Client: The target is profilin-3, an actin-binding protein from Dictyostelium discoideum: MTWQAYIDTNLIGSGFISAQILSSADGSSWANSNGFSVSATEAQHILSCFKDSNKASAMGITINNVKNFVLKADDKSIYAKKDAGGVVLVKTNQTILVAVYNSNLQPGAAANACEALGDYLREQGF

The starting binder is an antibody Fv: VH: QITLKESGPTLVKPTQTLTLTCTFSGFSLFGPWIQLSWIRQPPGKALEWLASIDYKDDKYNNPSLKSRLTVTKDTSKNQVVLTMTNMDPVDTATYYCARSWTILDIGNAITVWGQGTLVTVSS VL: DIQMTQSPSSLSTSVGDRVTITCRASQGISNYLAWYQQKPGKAPKLLIYAASTLKSGVASRFSGSGSGTDFTFTISSLQPEDVATYFCQQYYSTLWTFGQGTKLEIK

Here is the predicted structure of the unmutated complex.
Amino acid sequence: MTWQAYIDTNLIGSGFISAQILSSADGSSWANSNGFSVSATEAQHILSCFKDSNKASAMGITINNVKNFVLKADDKSIYAKKDAGGVVLVKTNQTILVAVYNSNLQPGAAANACEALGDYLREQGF
Amino acid sequence: QITLKESGPTLVKPTQTLTLTCTFSGFSLFGPWIQLSWIRQPPGKALEWLASIDYKDDKYNNPSLKSRLTVTKDTSKNQVVLTMTNMDPVDTATYYCARSWTILDIGNAITVWGQGTLVTVSS
Amino acid sequence: DIQMTQSPSSLSTSVGDRVTITCRASQGISNYLAWYQQKPGKAPKLLIYAASTLKSGVASRFSGSGSGTDFTFTISSLQPEDVATYFCQQYYSTLWTFGQGTKLEIK
Repeated sequence: MTWQAYIDTNLIGSGFISAQILSSADGSSWANSNGFSVSATEAQHILSCFKDSNKASAMGITINNVKNFVLKADDKSIYAKKDAGGVVLVKTNQTILVAVYNSNLQPGAAANACEALGDYLREQGF
Repeated sequence: QITLKESGPTLVKPTQTLTLTCTFSGFSLFGPWIQLSWIRQPPGKALEWLASIDYKDDKYNNPSLKSRLTVTKDTSKNQVVLTMTNMDPVDTATYYCARSWTILDIGNAITVWGQGTLVTVSS
Repeated sequence: DIQMTQSPSSLSTSVGDRVTITCRASQGISNYLAWYQQKPGKAPKLLIYAASTLKSGVASRFSGSGSGTDFTFTISSLQPEDVATYFCQQYYSTLWTFGQGTKLEIK
């Protein structure tokens, strides 16, 4: 059982183009899809947005220097879009899931898959 | 809070068809990697898996009962339905609805059980 | 069909005692084994999955070990609330099978 399996099977396997699992405590990386990692500044902004969802709405979510406009934000989930793609962020007790999608995955399907993985991790105590 | 509740007749005559409904709530049971199953337990005996249906509408039936079992889901009603034909007194058991994940590391271990409903088959 | 054989079928022991229950599969199932607790008149409750992983919220006195065909469930110090029937389940195949159960009682 490895964190990389959640990336490869559950996130990339659902049609996300890039994904990363961060520690919710300090934003450090637990696993990531090949060649994808948010910067330290971007990780810290994500952490702050889960502490204050108004910040997410006001500033958006930037992933590898690409700004996404926030459609929904609360203490557990942030959905943001750029053109036909976007990013789904899901926070559990110990993790933050970062899942990037393009036009080949519908926003509703993206949200459902990332949220379901978050629900599973919470049920396992993470 | 996730809940599963079995409903249906508690007394069925031999040869009749049993229809049991599992009604669920508490969050998205139709999301990716969710599976619902029917499991029965005759009085004083081991549990026996009957049938499962997953989020992709893939269905699995116990081969020993395959011709007797039909499982379906109705997402608009948050329900999974078991139909079991040609009931016999040996089918007297408590019938459980159960939820599991299909995610690899927990496999199909059952994480939520309904309370069960006793079905007695007698004339 | 993968048969699951539990031993013993019943056990009577004292509060504070160590309890050991075994489960043997008729063929290799890797670590795809779960242990359940079922109190009289209640639905089963998952305690352990993947042979040795304690489900979140389950007391630390419960543990599991084993791989392949031979599996062990242990209660390190029996408590009065642990009176129940315990059973294993393999989920290696899509045809799930369960052990016959071990009824645990307090002397």

How does it sit?

Consultant: The structures and binding outcomes here are predictions, with no measurements behind them. Numbering runs sequentially along each chain.

The heavy chain covers a helical patch. In CDR-H1, P32 lies against target N112, A113 and A116, and W33 against target N10, A113, A116 and L117. In CDR-H3, W101, I103, D105 and I106 gather around target Y120, while R99 forms a salt bridge with target E123. Light-chain Y49 hydrogen-bonds to target Q124.

Client: The first variant is heavy-chain I34→M/I103→L/I106→V/T111→D. I103 and I106 touch target Y120, T111 grazes target E123, and I34 has no steady contact. What happens?

Consultant: It ranks far worse, and no reliable pose emerges. The new aspartate might repel target E123, or the packing around Y120 might loosen, but the changes cannot be separated.

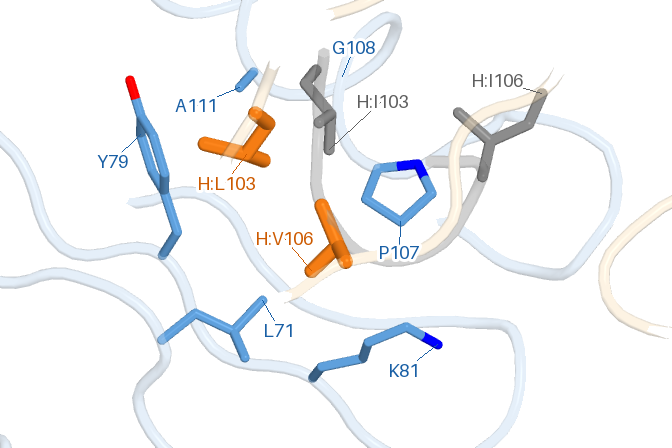
Heavy-chain I103→L/I106→V, with the old binder laid onto the new pose, shows old side chains in gray, new ones in orange and target residues, including Y79, K81 and P107, in blue. Each close-up shows one of several predicted models, with close polar atoms joined by dashes; the description keeps to bonds found in a majority of the models.

Client: What about heavy-chain P32→A/W33→F/I103→F with light-chain T53→S? The first two touch target A113 and A116, I103 touches target Y120, and T53 has no lasting contact.

Consultant: Predicted binding is greatly reduced, and the placement becomes uncertain. Altering several packing residues together may unsettle this interface.

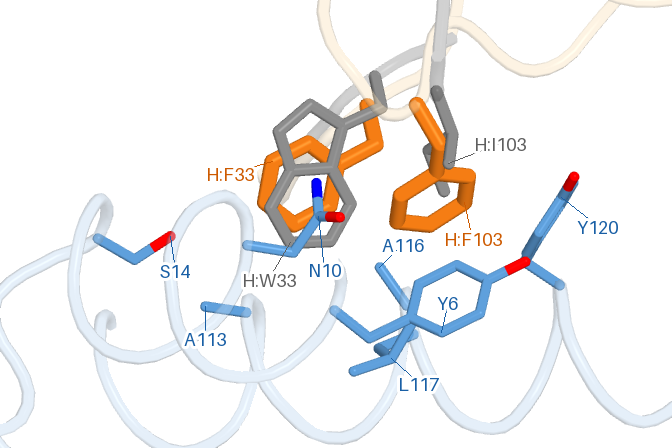
Heavy-chain W33→F/I103→F is shown with target N10, A116, L117 and Y120.

Client: And just heavy-chain P32→A/I103→F, at those same contacts?

Consultant: It ranks about the same, so the start remains the working design. A32 only brushes target A116, while F103 reaches target N10, L117 and Y120, perhaps offsetting the loss. The previous drop therefore involves adding heavy-chain W33→F, light-chain T53→S or both in that setting.

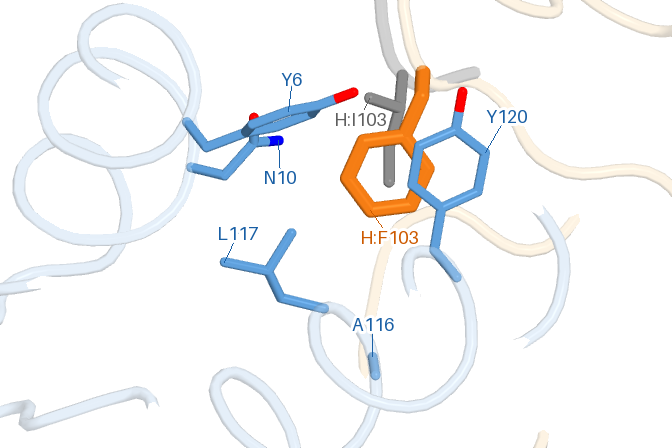
Heavy-chain I103→F appears with target N10, L117 and Y120.

Client: Take heavy-chain P32→H/W101→F/I103→F with light-chain K55→Y. P32 and I103 sit as before, W101 lies against target D119 and Y120 and hydrogen-bonds to target E123, and K55 grazes that glutamate.

Consultant: This comes out far behind in the prediction, without a dependable pose. Phenylalanine lacks tryptophan's ring NH and some of its surface, making W101→F a plausible but unproven cause.

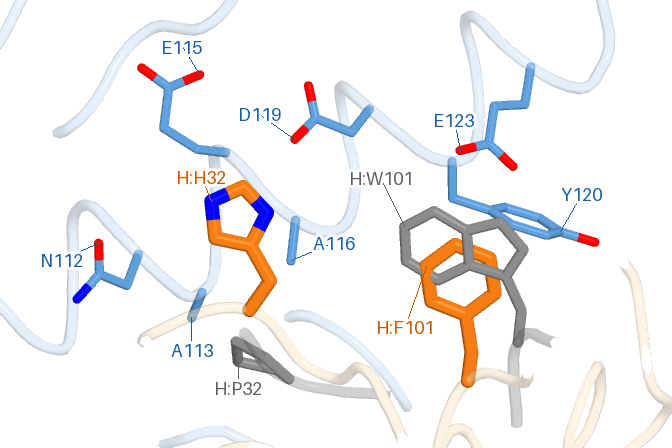
Heavy-chain P32→H/W101→F is drawn with target N112, D119, Y120 and E123.

Client: How about heavy-chain G31→R/I103→M? G31 has no steady contact, and I103 rests on target Y120.

Consultant: It is far superior by the score and becomes the working design. R31 lies along target N112, E115 and A116 and forms a salt bridge with target D119. M103 touches target Y6, N10 and Y120, and heavy-chain L104 now meets target T9. Arginine probably suits this acidic stretch of helix, while flexible methionine can fit between the tyrosines. Either or both could explain the gain.

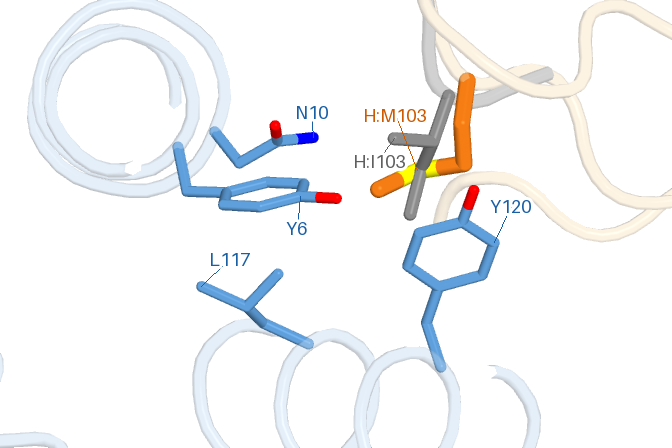
Heavy-chain I103→M is shown among target Y6, N10, L117 and Y120.

Client: Next is heavy-chain P32→A/W33→F/L104→A with light-chain T53→S. P32 and W33 cover the area around target A113, L104 touches target M1 and T9, and T53 lacks a steady partner.

Consultant: Predicted binding is improved, and all these changes carry forward. The A32 backbone hydrogen-bonds to target N112, as do heavy-chain R31 and the F30 backbone. F33 touches target N10, A113 and A116. A104 nestles against target A5, Y6 and T9, its backbone bonding to target N10, though light-chain Y49 loses its bond.

Smaller side chains may let the loops approach more closely. Three of these changes also belong to a variant that ranks far worse, so their surroundings seem to matter.

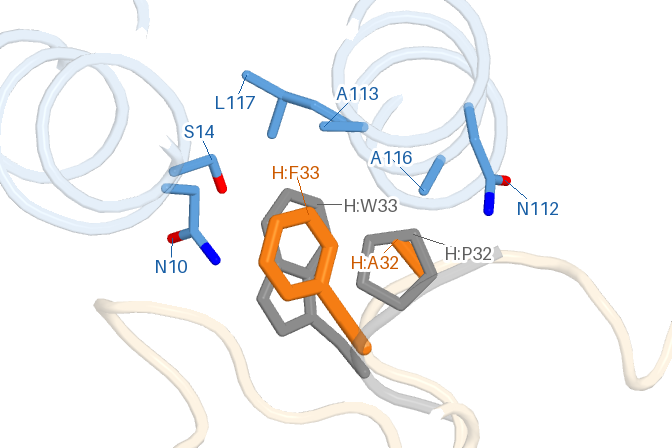
Heavy-chain P32→A/W33→F appears with target N10, N112, A113 and A116.

Client: What of heavy-chain M103→Y/I106→Y? Both old residues touch target Y120, and M103 also meets target N10 and L117.

Consultant: That ranks far lower. Y103 loses target L117, Y106 trades target Y120 for M1, and heavy-chain F33 loses target N10 and A116. The two rigid, hydroxyl-bearing rings may disturb the fit of both loops.

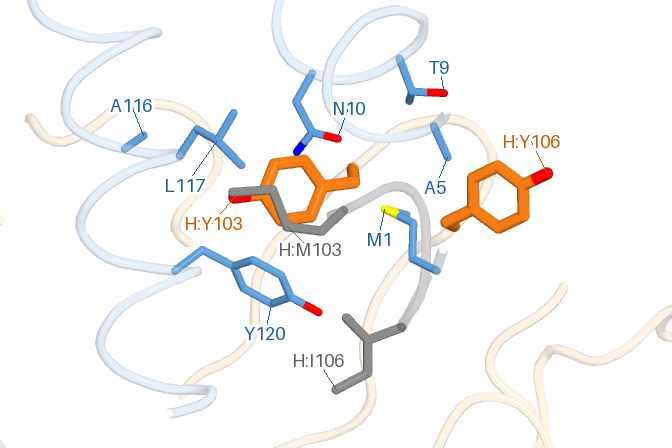
Heavy-chain M103→Y/I106→Y is drawn with target M1, N10, L117 and Y120.

Client: Consider heavy-chain L36→V/Y55→W/I106→A with light-chain Y91→A. Only I106 has a steady contact, with target Y120.

Consultant: Predicted binding is essentially unchanged, and the working design stays. A106 still touches target Y120, suggesting that the full isoleucine is dispensable here.

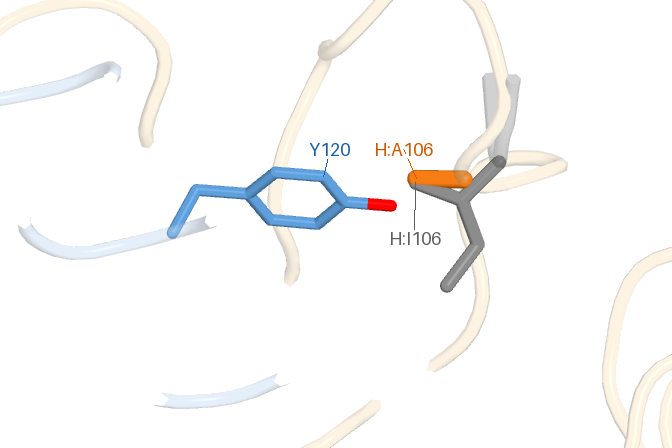
Heavy-chain I106→A is shown beside target Y120.

Client: And heavy-chain F30→T/K56→N/I106→A with light-chain Y92→L? The F30 backbone bonds to target N112, I106 touches target Y120, and the others have no stable contacts.

Consultant: It is inferior by the score. T30 keeps the backbone bond, but A106 leaves target Y120, heavy-chain T102 loses its backbone bond to target N10, and heavy-chain R31 slips off target E115. A shift in the loops may be responsible.

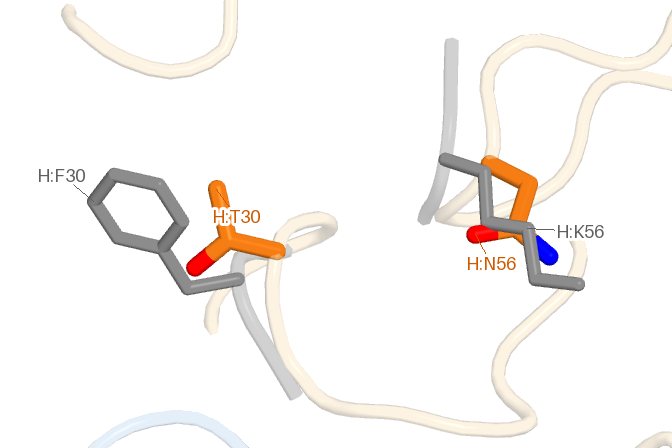
Heavy-chain F30→T/K56→N appears with no target residue near enough to draw.

Client: Suppose heavy-chain F30→T/T102→L/I106→A comes with light-chain T94→S. F30 and I106 sit as before, the T102 backbone bonds to target N10, and T94 has no steady contact.

Consultant: It comes out about level and is not kept. T30 and L102 preserve the backbone bonds, which probably depend little on those side chains. A106 merely grazes target M1.

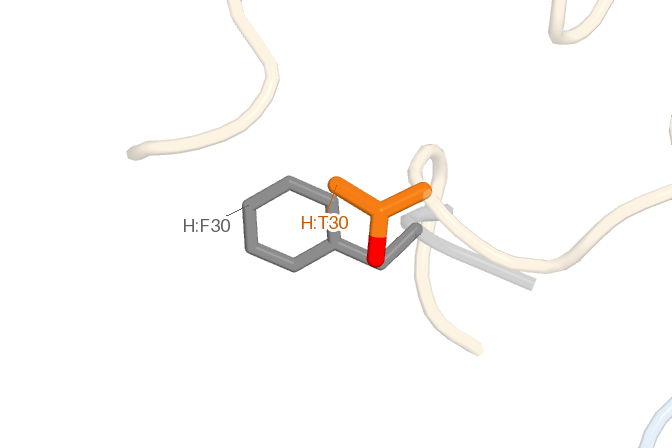
Heavy-chain F30→T is shown with no target residue in drawing range.

Client: What about heavy-chain F33→S/D105→F? F33 touches target N10, A113 and A116, and D105 hydrogen-bonds to target Y6 and Y120.

Consultant: Predicted binding is sharply reduced, with no trustworthy pose. Serine gives up the ring covering the target's alanines, and phenylalanine cannot replace aspartate's bonds to the tyrosines. Either loss could be costly.

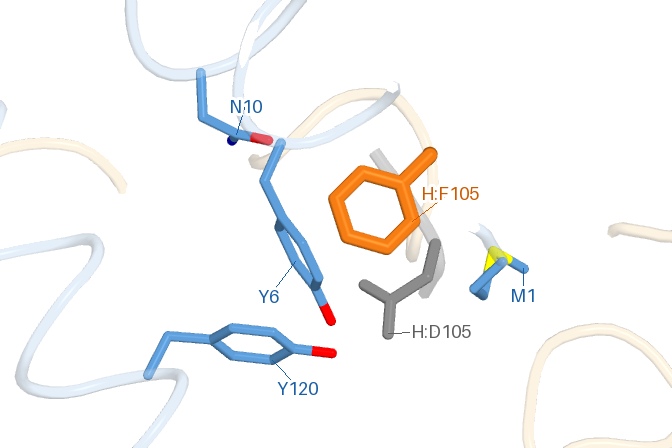
Heavy-chain D105→F is drawn with target M1, Y6, N10 and Y120.

Client: Then heavy-chain W101→V/A104→F? W101 spans target A116, D119, Y120 and E123, while A104 meets target A5, Y6, T9 and N10.

Consultant: This variant ranks far worse. V101 makes no steady contact, and heavy-chain R99 loses its salt bridge to target E123. F104 keeps alanine's contacts and adds target T2, so the missing tryptophan is the likelier cause.

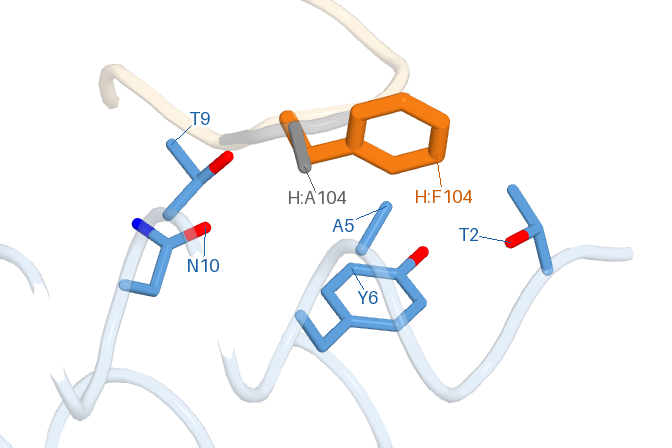
Heavy-chain A104→F appears with target T2, A5, Y6, T9 and N10.

Client: How does heavy-chain F30→T/K56→N with light-chain S30→G/N31→S fare? Only F30 engages the target, through its backbone bond to N112.

Consultant: It ranks about the same, leaving the working design in place. T30 retains that bond, and the other new residues make no steady contact, which may explain the lack of effect.

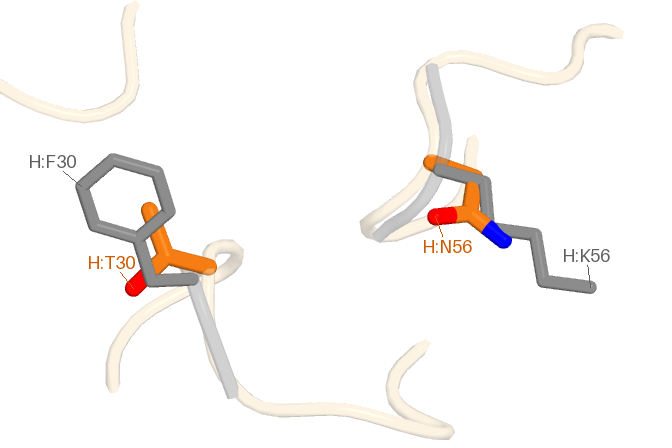
Heavy-chain F30→T/K56→N is shown without target residues, none being close enough.

Client: Take heavy-chain D54→Y/T102→L/I106→S with light-chain Y91→A. T102 bonds to target N10, I106 touches target Y120, and the others lack steady contacts.

Consultant: It comes out behind in the prediction. L102 keeps the backbone bond, S106 still touches target Y120, and Y54 and A91 gain no partner. The contacts do not explain the decline.

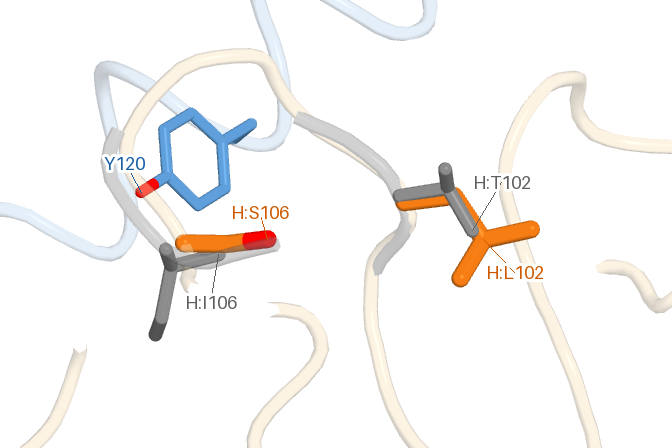
Heavy-chain T102→L/I106→S is drawn with target Y120.

Client: And heavy-chain F30→T with light-chain Y91→A/Y92→L/W96→G? F30 has its backbone bond to target N112, and these CDR-L3 residues have no steady contact.

Consultant: It ranks slightly higher and becomes the working design. T30 keeps the bond, and the new light-chain residues stay off the target. Light-chain Y49 regains its bond to target Q124, but that also happens in variants that rank lower. The small gain may be indirect, and no single change can be credited.

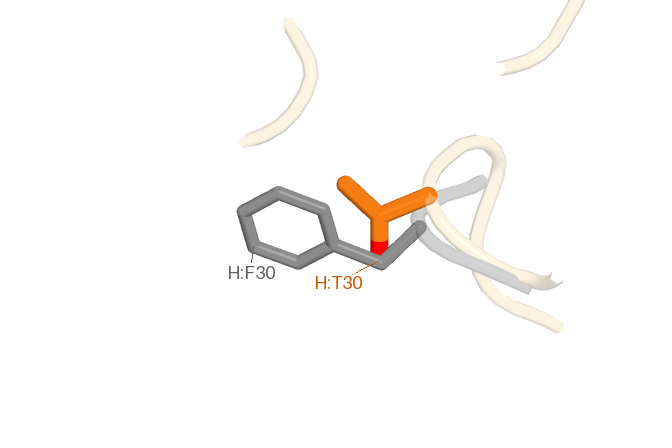
Heavy-chain F30→T appears with no target residue close enough to include.

Client: What about heavy-chain I34→M/Y55→W/T102→I/I106→S? The first two lack steady contacts, T102 bonds to target N10, and I106 touches target Y120.

Consultant: Predicted binding is about unchanged, so these are not adopted. I102 keeps the backbone bond, while W55 and S106 only skim target N112 and Y120, respectively. These positions seem fairly tolerant. Heavy-chain W101 loses its hydrogen bond to target E123, hinting that its packing matters more.

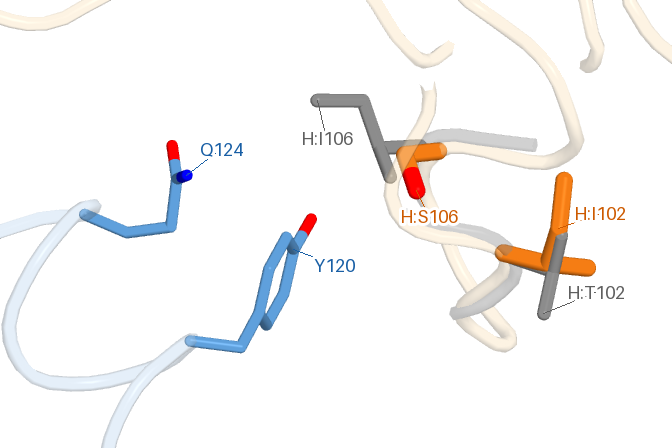
Heavy-chain T102→I/I106→S is shown with target Y120 and Q124.

Client: And heavy-chain W101→N/I106→W? W101 covers target A116, D119, Y120 and E123, and I106 rests on target Y120.

Consultant: It is far inferior by the score. N101 has no steady contact, and heavy-chain R31 shifts toward target E123, losing N112, E115 and A116. W106 touches and hydrogen-bonds to target Y120, but a tryptophan there apparently cannot replace the one at 101.

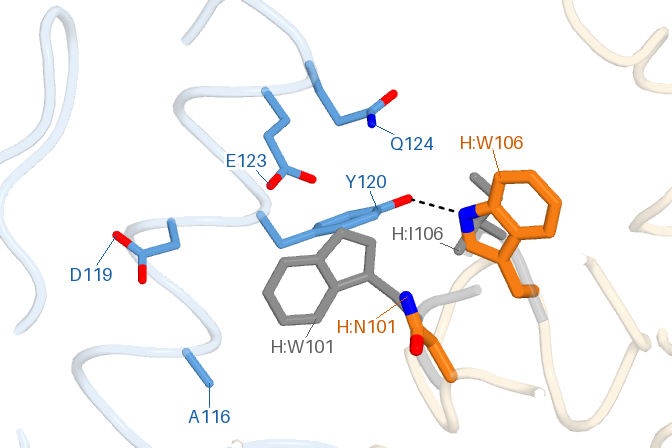
Heavy-chain W101→N/I106→W is drawn with target A116, D119, Y120 and E123.

Client: Which design is best overall?

Consultant: The one carrying heavy-chain F30→T/G31→R/P32→A/W33→F/I103→M/L104→A and light-chain T53→S/Y91→A/Y92→L/W96→G. It ranks far better than the start, with a confidently predicted interface.

Its sequence is: VH: QITLKESGPTLVKPTQTLTLTCTFSGFSLTRAFIQLSWIRQPPGKALEWLASIDYKDDKYNNPSLKSRLTVTKDTSKNQVVLTMTNMDPVDTATYYCARSWTMADIGNAITVWGQGTLVTVSS VL: DIQMTQSPSSLSTSVGDRVTITCRASQGISNYLAWYQQKPGKAPKLLIYAASSLKSGVASRFSGSGSGTDFTFTISSLQPEDVATYFCQQALSTLGTFGQGTKLEIK

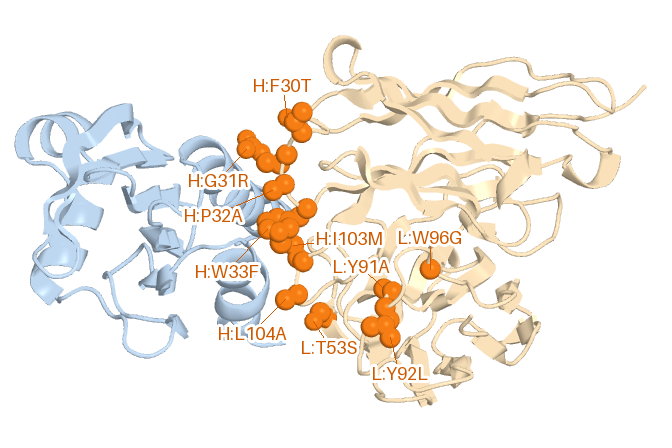
The whole final complex shows the target in pale blue, the binder in pale orange and side chains that differ from the start as orange spheres.

Client: So what does this target want from a binder?

Consultant: The predictions favor heavy-chain loops fitted closely to the helices bearing target N10 and Y120. In CDR-H3, that means a broad tryptophan at 101, aspartate at 105 for target Y6 and Y120, and arginine at 99 for target E123, although R99 is never varied. The largest gain pairs flexible heavy-chain M103 with heavy-chain R31, whose charge complements target D119.

Alanines at heavy-chain 32 and 104, with phenylalanine at 33, are favored as a group, probably because they let the backbone reach target N112 and N10. Heavy-chain 30 and 102 bond through the backbone and accept different side chains, while smaller residues at 106 give mixed results. The light chain contributes little direct contact.

The predictions argue against replacing heavy-chain W101, putting tyrosines at both 103 and 106, or removing the ring at 33 together with the aspartate at 105. Every variant combines changes, so these preferences are inferences that may depend on the surrounding residues.